User: What surface does this minibinder cover on its target, a bacterial OmpH-like outer membrane protein?

Target: MQYVQKSFASALALAFLAMPAMAQNASKSAIGVVDREKVITSFGKAQKAADELKRVEDSVRKLLEESNKQYEEAKLAKKPQAELEGLQKKLQSRIDEEYKKAQTRAQSLETSLETDIDSAIKAEAESRKLETVFMKGAVLLGGTDITEGVVKRLAQVSTAPAATPASK

Starting binder: FIEILANLQRKIRAARKSSGSFTASFLLALEGIVLEMLAEDLERSEDESEEGQEMREEFEEQAEDYEEAAAAL

The two are predicted to dock like this:
Amino acid sequence: MQYVQKSFASALALAFLAMPAMAQNASKSAIGVVDREKVITSFGKAQKAADELKRVEDSVRKLLEESNKQYEEAKLAKKPQAELEGLQKKLQSRIDEEYKKAQTRAQSLETSLETDIDSAIKAEAESRKLETVFMKGAVLLGGTDITEGVVKRLAQVSTAPAATPASK
Amino acid sequence: FIEILANLQRKIRAARKSSGSFTASFLLALEGIVLEMLAEDLERSEDESEEGQEMREEFEEQAEDYEEAAAAL
Repeated sequence: MQYVQKSFASALALAFLAMPAMAQNASKSAIGVVDREKVITSFGKAQKAADELKRVEDSVRKLLEESNKQYEEAKLAKKPQAELEGLQKKLQSRIDEEYKKAQTRAQSLETSLETDIDSAIKAEAESRKLETVFMKGAVLLGGTDITEGVVKRLAQVSTAPAATPASK
Repeated sequence: FIEILANLQRKIRAARKSSGSFTASFLLALEGIVLEMLAEDLERSEDESEEGQEMREEFEEQAEDYEEAAAAL
């Protein structure tokens, strides 16, 4: 038995969602709806991106800790004030550089995730011959719900490298 | 060193306000780390005055809140 759990195995999601999508196509409307929050939280690549950023976070933490120790050791060694000021400026520059790299990496990962999600939504909408897809929160009733289809598409590419080399 | 952390915290806060949700969550976690270290540095500094102790406690509490929010995704 395969519940939708956080411990999940990918087969759990497929088994749980293996019910026919025919009911979802019954609306005949050219309008689809998608729950982007559920798509994002179900996207394995988003979890991998979060894991990478945790490692980046750890790297920044270590740099800050090492920089603090270096500065404190210089103070305990009673270095001249000019030398302490020079060290502080050097540490500031190094910390700023590392922070900028971290910020840029986070933005790059987010853009990549958004691109993948948008592509999956477009592909699912085309597959179901929908003309327009709204966010679920913008629609009170109706529309073909493509959320699960989008999640399935993203699961197939969730850990893929920049290309899907097998395109199978 | 406190000045470096304070400058970084301000940069992180500003960037977080102009970032998308995923990036902002990451920056929130970084800001928590910086605030925690600020509190630790104030504890070790000559700023053991009443004002310094109050500021340190405020930063530590705020850092814990930020890290809990970031861990919840």

Reply: It covers a long helical surface, spanning the target's Ala49 to Tyr71 and Gln88 to Leu113. Nonpolar residues such as Leu53, Val60 and Leu64 lie there with Tyr99, among charged ones such as Glu57, Asp96 and Glu110. The binder meets them mainly with its first two helices. All structures here are computed, and every effect on binding is a prediction drawn from them, not a measurement.

User: What does replacing the binder's leucine 73 with valine do?

Reply: Predicted binding is essentially unchanged. This residue ends the chain in a loop, and neither side chain keeps steady contact with the target. The starting design remains the running best.

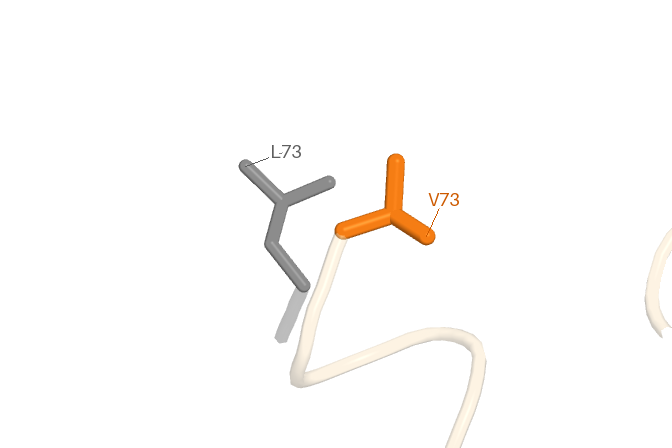
Leucine 73 to valine, with the old side chain gray and the new one orange; target residues, blue in these close-ups, are too distant to appear. Each close-up shows one of several predicted models, with close polar atoms joined by dashes; the text counts only contacts that most of the models share.

User: What about isoleucine 12 to glycine together with leucine 30 to tyrosine?

Reply: The pair brings a large predicted loss. Ile12 in the first helix and Leu30 in the second both rest against the target's Tyr99, and Leu30 also meets Glu57 and Val60. The variant has no reliable modelled placement. Glycine removes a side chain and can loosen a helix, while tyrosine may crowd the interface, so either could be responsible.

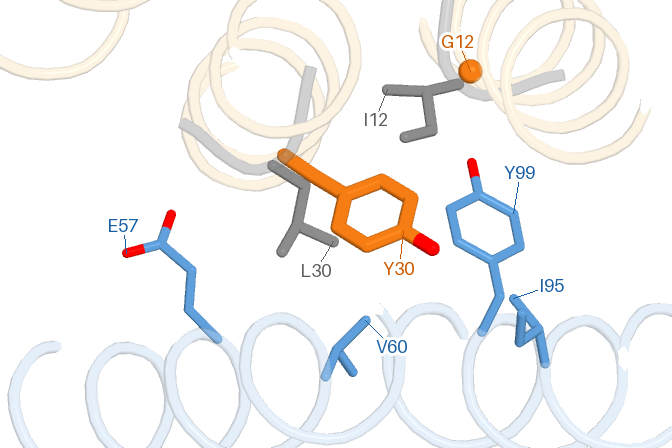
Isoleucine 12 to glycine and leucine 30 to tyrosine, with the target's Glu57, Val60, Ile95 and Tyr99.

User: And phenylalanine 22 to proline?

Reply: This variant is less likely to bind, by the model. Phe22, early in the second helix, lies against the target's Ala49, Leu53, Glu110 and Leu113, and its backbone hydrogen-bonds to Glu110. The new contacts are too uncertain to read, but proline has a shorter reach and no backbone NH, so it plausibly gives up both kinds of interaction.

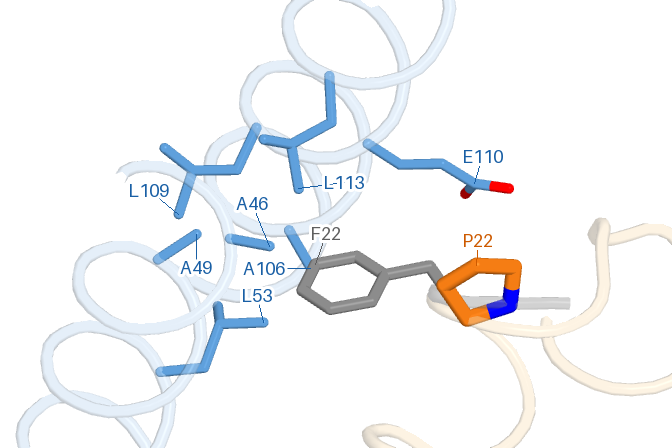
Phenylalanine 22 to proline, near the target's Ala49, Leu53, Glu110 and Leu113.

User: How does leucine 27 to asparagine fare?

Reply: Predicted binding is weaker. Leu27, in the second helix, leans on the target's Tyr99, and with asparagine the model cannot settle on a bound arrangement. A small polar amide is probably a poor substitute for leucine against an aromatic ring.

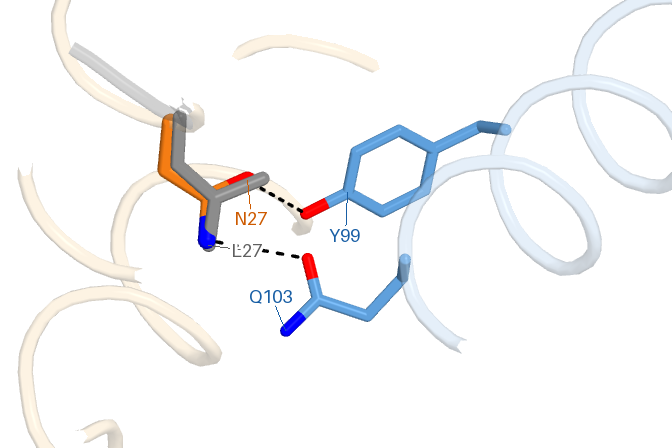
Leucine 27 to asparagine, beside the target's Tyr99 and Gln103.

User: Suppose phenylalanine 26 goes to aspartate and aspartate 41 to glutamate.

Reply: That is predicted to be severely damaging. In the second helix, Phe26 sits among the target's Leu53, Val56, Glu57, Ala102 and Ala106, while Asp41 hydrogen-bonds to Asn68. No dependable complex emerges for the variant. Putting a negative charge into a mostly nonpolar pocket beside Glu57 seems the likelier cause, though the two replacements are not separated.

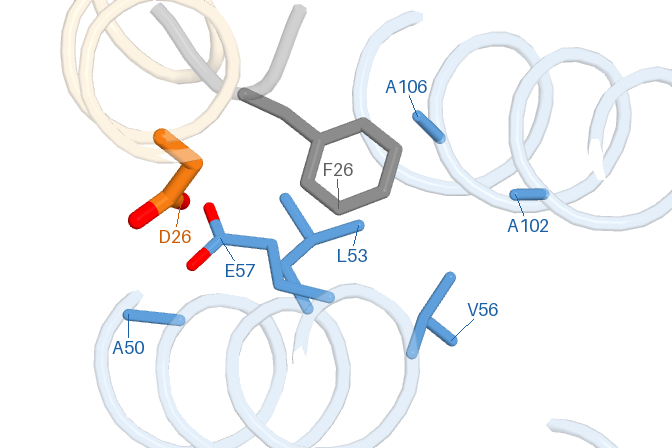
Phenylalanine 26 to aspartate, among the target's Leu53, Val56, Glu57, Ala102 and Ala106.

User: What comes of isoleucine 2 to proline with alanine 29 to arginine?

Reply: They give a large predicted gain, and this variant becomes the running best. Ala29, in the second helix, only grazes the target's Glu57, whereas Arg29 lies along it and forms a salt bridge. Position 2, at the start of the first helix, has no lasting target contact either way. Meanwhile the binder's Asp41 loses its hydrogen bond to Asn68 and sits near the target's like-charged Glu72. The new charge pair is an appealing explanation, but proline may also contribute by shaping the start of the helix.

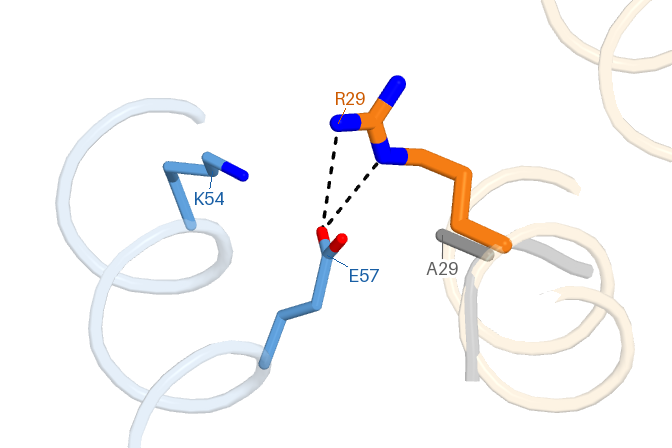
Alanine 29 to arginine, with the target's Lys54 and Glu57.

User: With Pro2 and Arg29 in place, what about glutamate 3 to histidine and leucine 8 to phenylalanine?

Reply: Predicted binding is much weaker. Both sit in the first helix, where position 3 only brushes the target's Gln88 before and after. Leu8 contacts the target's Leu64 and Tyr99, and Phe8 adds Val60 and Ile95, but the binder's Ile4 loses Leu91. The ring may wedge the helix out of position, although an effect of histidine cannot be excluded.

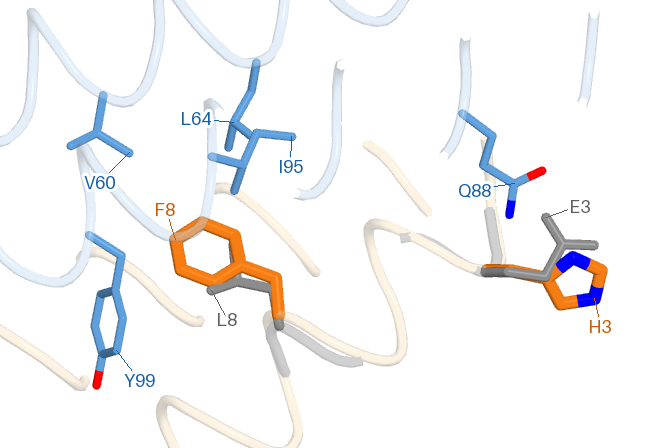
Glutamate 3 to histidine and leucine 8 to phenylalanine, with the target's Val60, Leu64, Gln88, Ile95 and Tyr99.

User: And phenylalanine 22 to isoleucine plus leucine 30 to glutamine?

Reply: By the score, this variant is far inferior. Ile22 keeps its hold on the target's Glu110 but loses Ala49, Ala50, Leu53 and Leu113. Gln30 hardly reaches the target's Glu57 and Val60 and leaves Tyr99, and the binder's Thr23 comes away from Ala106. Nonpolar contact thins at both replaced positions, so neither can be blamed alone.

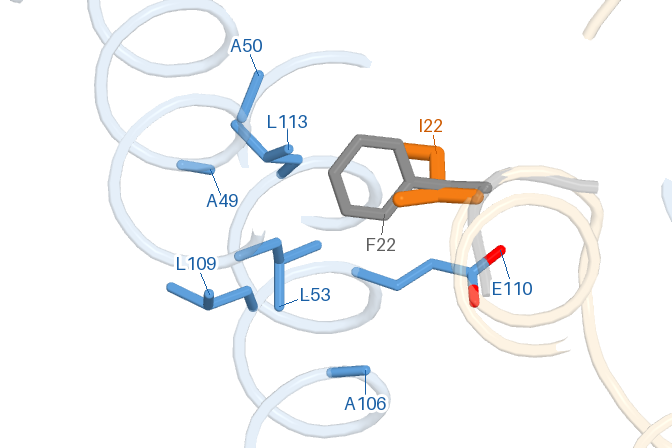
Phenylalanine 22 to isoleucine, near the target's Ala49, Ala50, Leu53, Glu110 and Leu113.

User: What happens with lysine 11 to tyrosine and isoleucine 33 to threonine?

Reply: The model makes binding much less likely. Lys11, in the first helix, forms a salt bridge with the target's Asp96, while Tyr11 merely skims Asp96 and Tyr99. In the second helix, Ile33 rests on the target's Glu57 and Arg61. Thr33 stays against Arg61 and hydrogen-bonds to it, but both it and the binder's Leu30 lose Glu57. The new bond apparently cannot make up for the lost charge pair and packing.

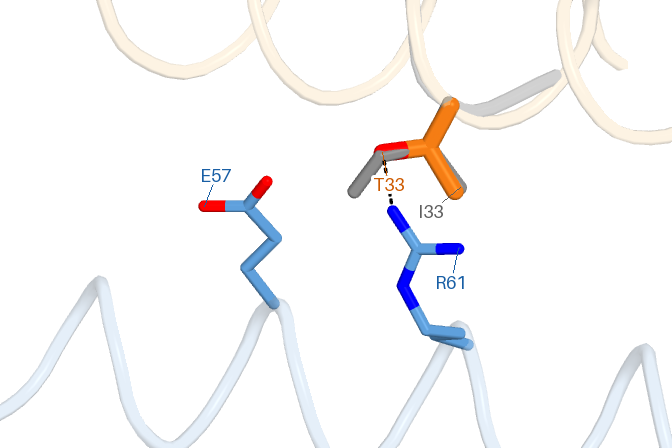
Isoleucine 33 to threonine, with the target's Glu57 and Arg61.

User: What does phenylalanine 26 to valine do?

Reply: It produces a predicted loss. Val26 still touches the target's Leu53, Glu57 and Ala106 but no longer reaches Val56 or Ala102, and the binder's Ile33 slips off Glu57. This suggests that the pocket needs bulk as well as nonpolar character.

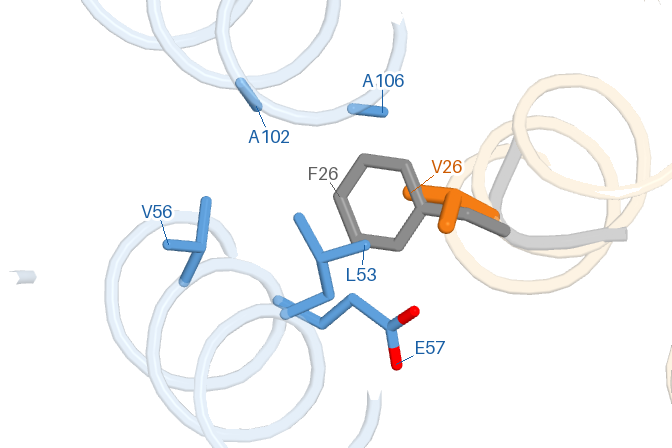
Phenylalanine 26 to valine, among the target's Leu53, Val56, Glu57, Ala102 and Ala106.

User: And arginine 29 to phenylalanine?

Reply: That replacement is predicted to be damaging. The salt bridge to the target's Glu57 disappears, and the ring makes only glancing contact. Since Pro2 stays in place, this supports a contribution from arginine itself, probably through its charge and flexible reach.

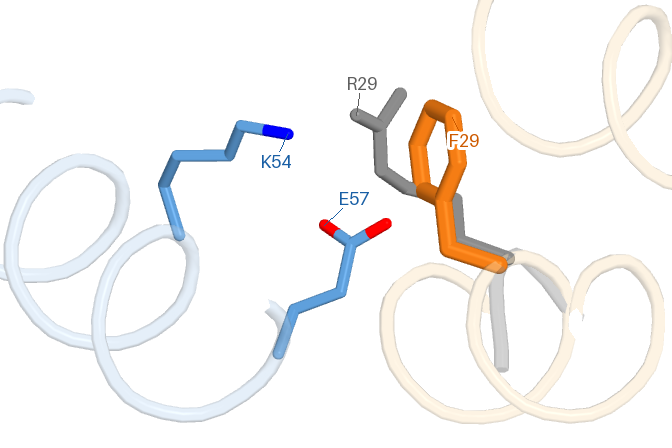
Arginine 29 to phenylalanine, beside the target's Lys54 and Glu57.

User: How about leucine 8 to alanine?

Reply: The predicted loss is large. Ala8 keeps the target's Tyr99 but falls short of Leu64, while the binder's Ile4 loses Leu91 and its Leu27 loses Tyr99. The binder's Asn7, Lys11 and Thr23 gain contact with Gln92, Asp96 and Gln107, respectively, but these polar partners seem a poor exchange for nonpolar packing.

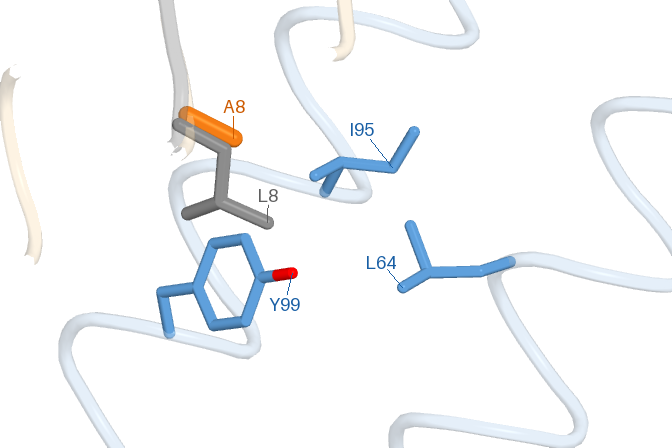
Leucine 8 to alanine, with the target's Leu64, Ile95 and Tyr99.

User: And leucine 8 to tryptophan?

Reply: Binding is predicted to be far weaker. Like phenylalanine, Trp8 adds the target's Val60 and Ile95 to Leu64 and Tyr99, while the binder's Ile4 loses Leu91. That contact goes with both smaller and larger residues at position 8, suggesting that leucine's size seats the first helix well. Touching more of the target need not mean a better fit.

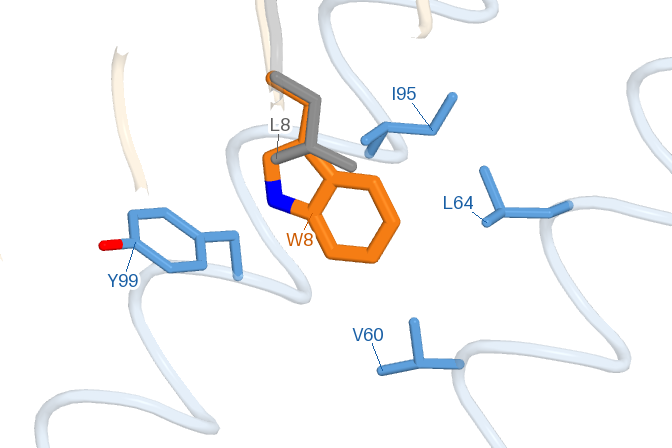
Leucine 8 to tryptophan, with the target's Val60, Leu64, Ile95 and Tyr99.

User: What about phenylalanine 22 to tyrosine with threonine 23 to asparagine?

Reply: Together they are predicted to be very damaging. Tyr22 hydrogen-bonds to the target's backbone at Ala46 and Ala50, but loses Leu53 and its own backbone bond to Glu110. Next to it, Asn23 retains hydrogen bonds to the target's Ala106 and Glu110, though not the one Thr23 makes through its backbone. The binder's Ser21 also loses Glu110, and its Leu27 leaves Tyr99. Either replacement could be shifting the start of the second helix.

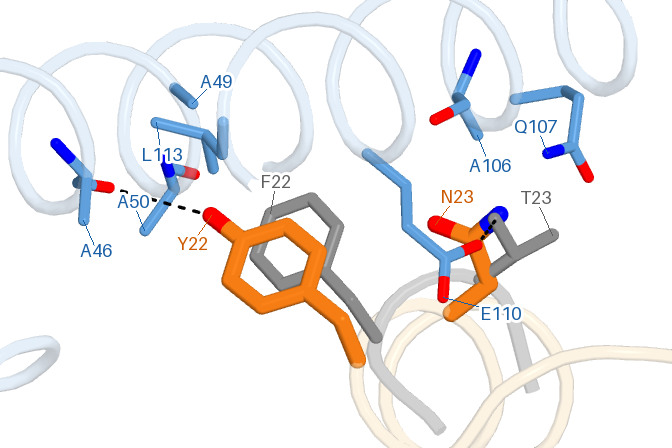
Phenylalanine 22 to tyrosine and threonine 23 to asparagine, near the target's Ala46, Ala50, Ala106 and Glu110.

User: What does phenylalanine 1 to methionine do?

Reply: Predicted binding is stronger, making this variant the running best. In the loop that opens the binder, Met1 lies against the target's Ser67, Asn68 and Tyr71, just as Phe1 does. A flexible side chain may settle there more easily, but the contacts do not explain the gain.

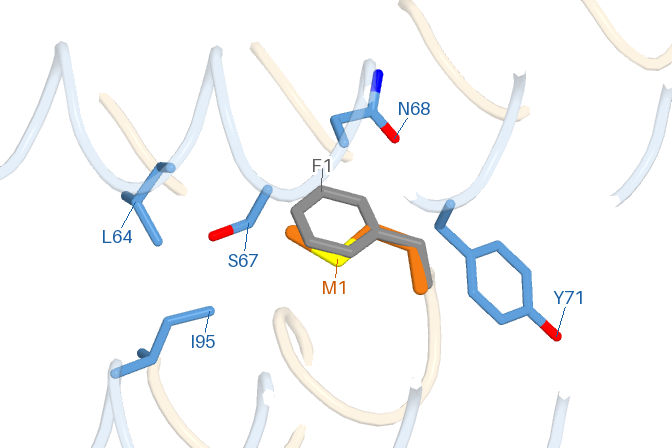
Phenylalanine 1 to methionine, near the target's Ser67, Asn68 and Tyr71.

User: From there, what about methionine 1 to phenylalanine with arginine 44 to asparagine?

Reply: This variant is inferior by the score. Position 1 keeps the same partners. Arg44, in the second helix, lightly touches the target's Asn68, and Asn44 has no steady contact. Undoing the previous replacement could account for the loss, leaving the effect at position 44 unclear.

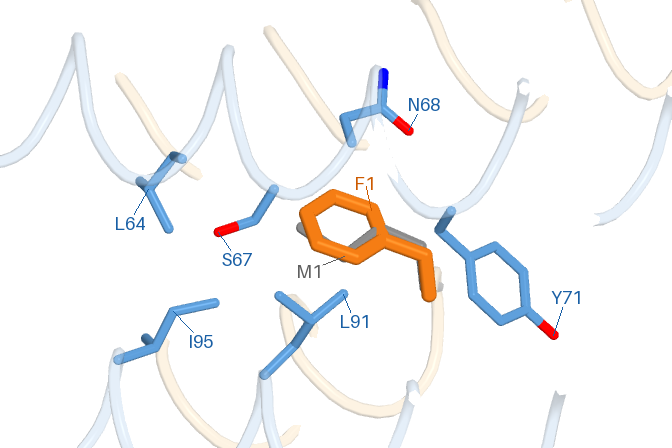
Methionine 1 to phenylalanine, near the target's Ser67, Asn68 and Tyr71.

User: And alanine 15 to glycine?

Reply: It is predicted to be tolerated, with no clear change, so the running best keeps Ala15. Both residues, in the first helix, sit at the fringe of the target's Tyr99 and Gln103, where the methyl group appears to add little.

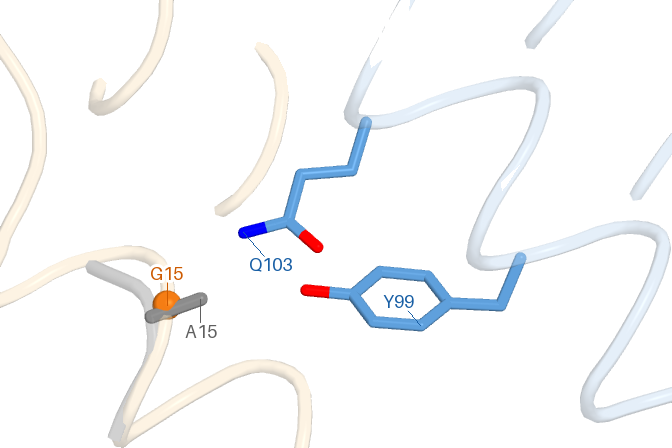
Alanine 15 to glycine, beside the target's Tyr99 and Gln103.

User: How does phenylalanine 22 to methionine fare?

Reply: Predicted binding stays about level, and the running best keeps Phe22. Met22 gives up the target's Ala49 but retains Leu53, Leu113 and Glu110, including the backbone hydrogen bond. Elsewhere, the binder's Glu36 gains a salt bridge with the target's Arg61. A long nonpolar side chain seems able to stand in for the ring.

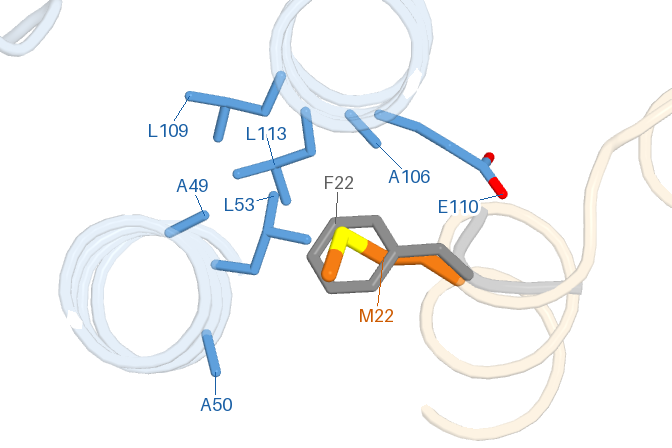
Phenylalanine 22 to methionine, near the target's Ala49, Leu53, Glu110 and Leu113.

User: Which design is best overall?

Reply: It is the one carrying phenylalanine 1 to methionine, isoleucine 2 to proline and alanine 29 to arginine. Its predicted binding is much stronger than the starting design's, and its interface is modelled with confidence.

Final binder: MPEILANLQRKIRAARKSSGSFTASFLLRLEGIVLEMLAEDLERSEDESEEGQEMREEFEEQAEDYEEAAAAL

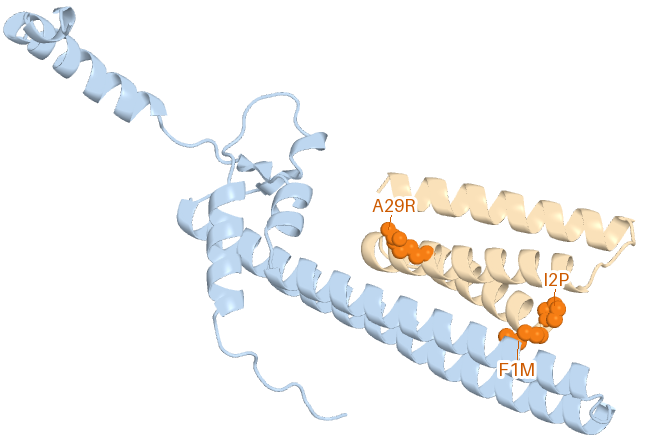
The final complex, with the target pale blue, the binder pale orange and the side chains that differ from the start as orange spheres.

User: What does this target want from a binder?

Reply: The predictions favor a closely fitted nonpolar core. That means leucine at binder position 8 against the target's Leu64 and Tyr99, a large residue like Phe26 between Leu53 and Ala102, phenylalanine or methionine at position 22 against Leu53 and Leu113, and Leu27 on Tyr99. The binder's Ile12, Leu30 and Ile33 also look worth keeping, though they change only in paired replacements.

Around that core, the model prefers methionine to phenylalanine at position 1, and arginine at position 29 beside the target's Glu57, although the final structure shows that contact without a definite salt bridge. Paired replacements also tentatively support keeping the binder's Lys11 opposite Asp96, and the hydrogen bonds from its residues 21 to 23 to Glu110.

The predictions argue against shrinking or enlarging Leu8, shrinking Phe26, placing proline at position 22, and trading core packing for polar groups, even ones that add hydrogen bonds.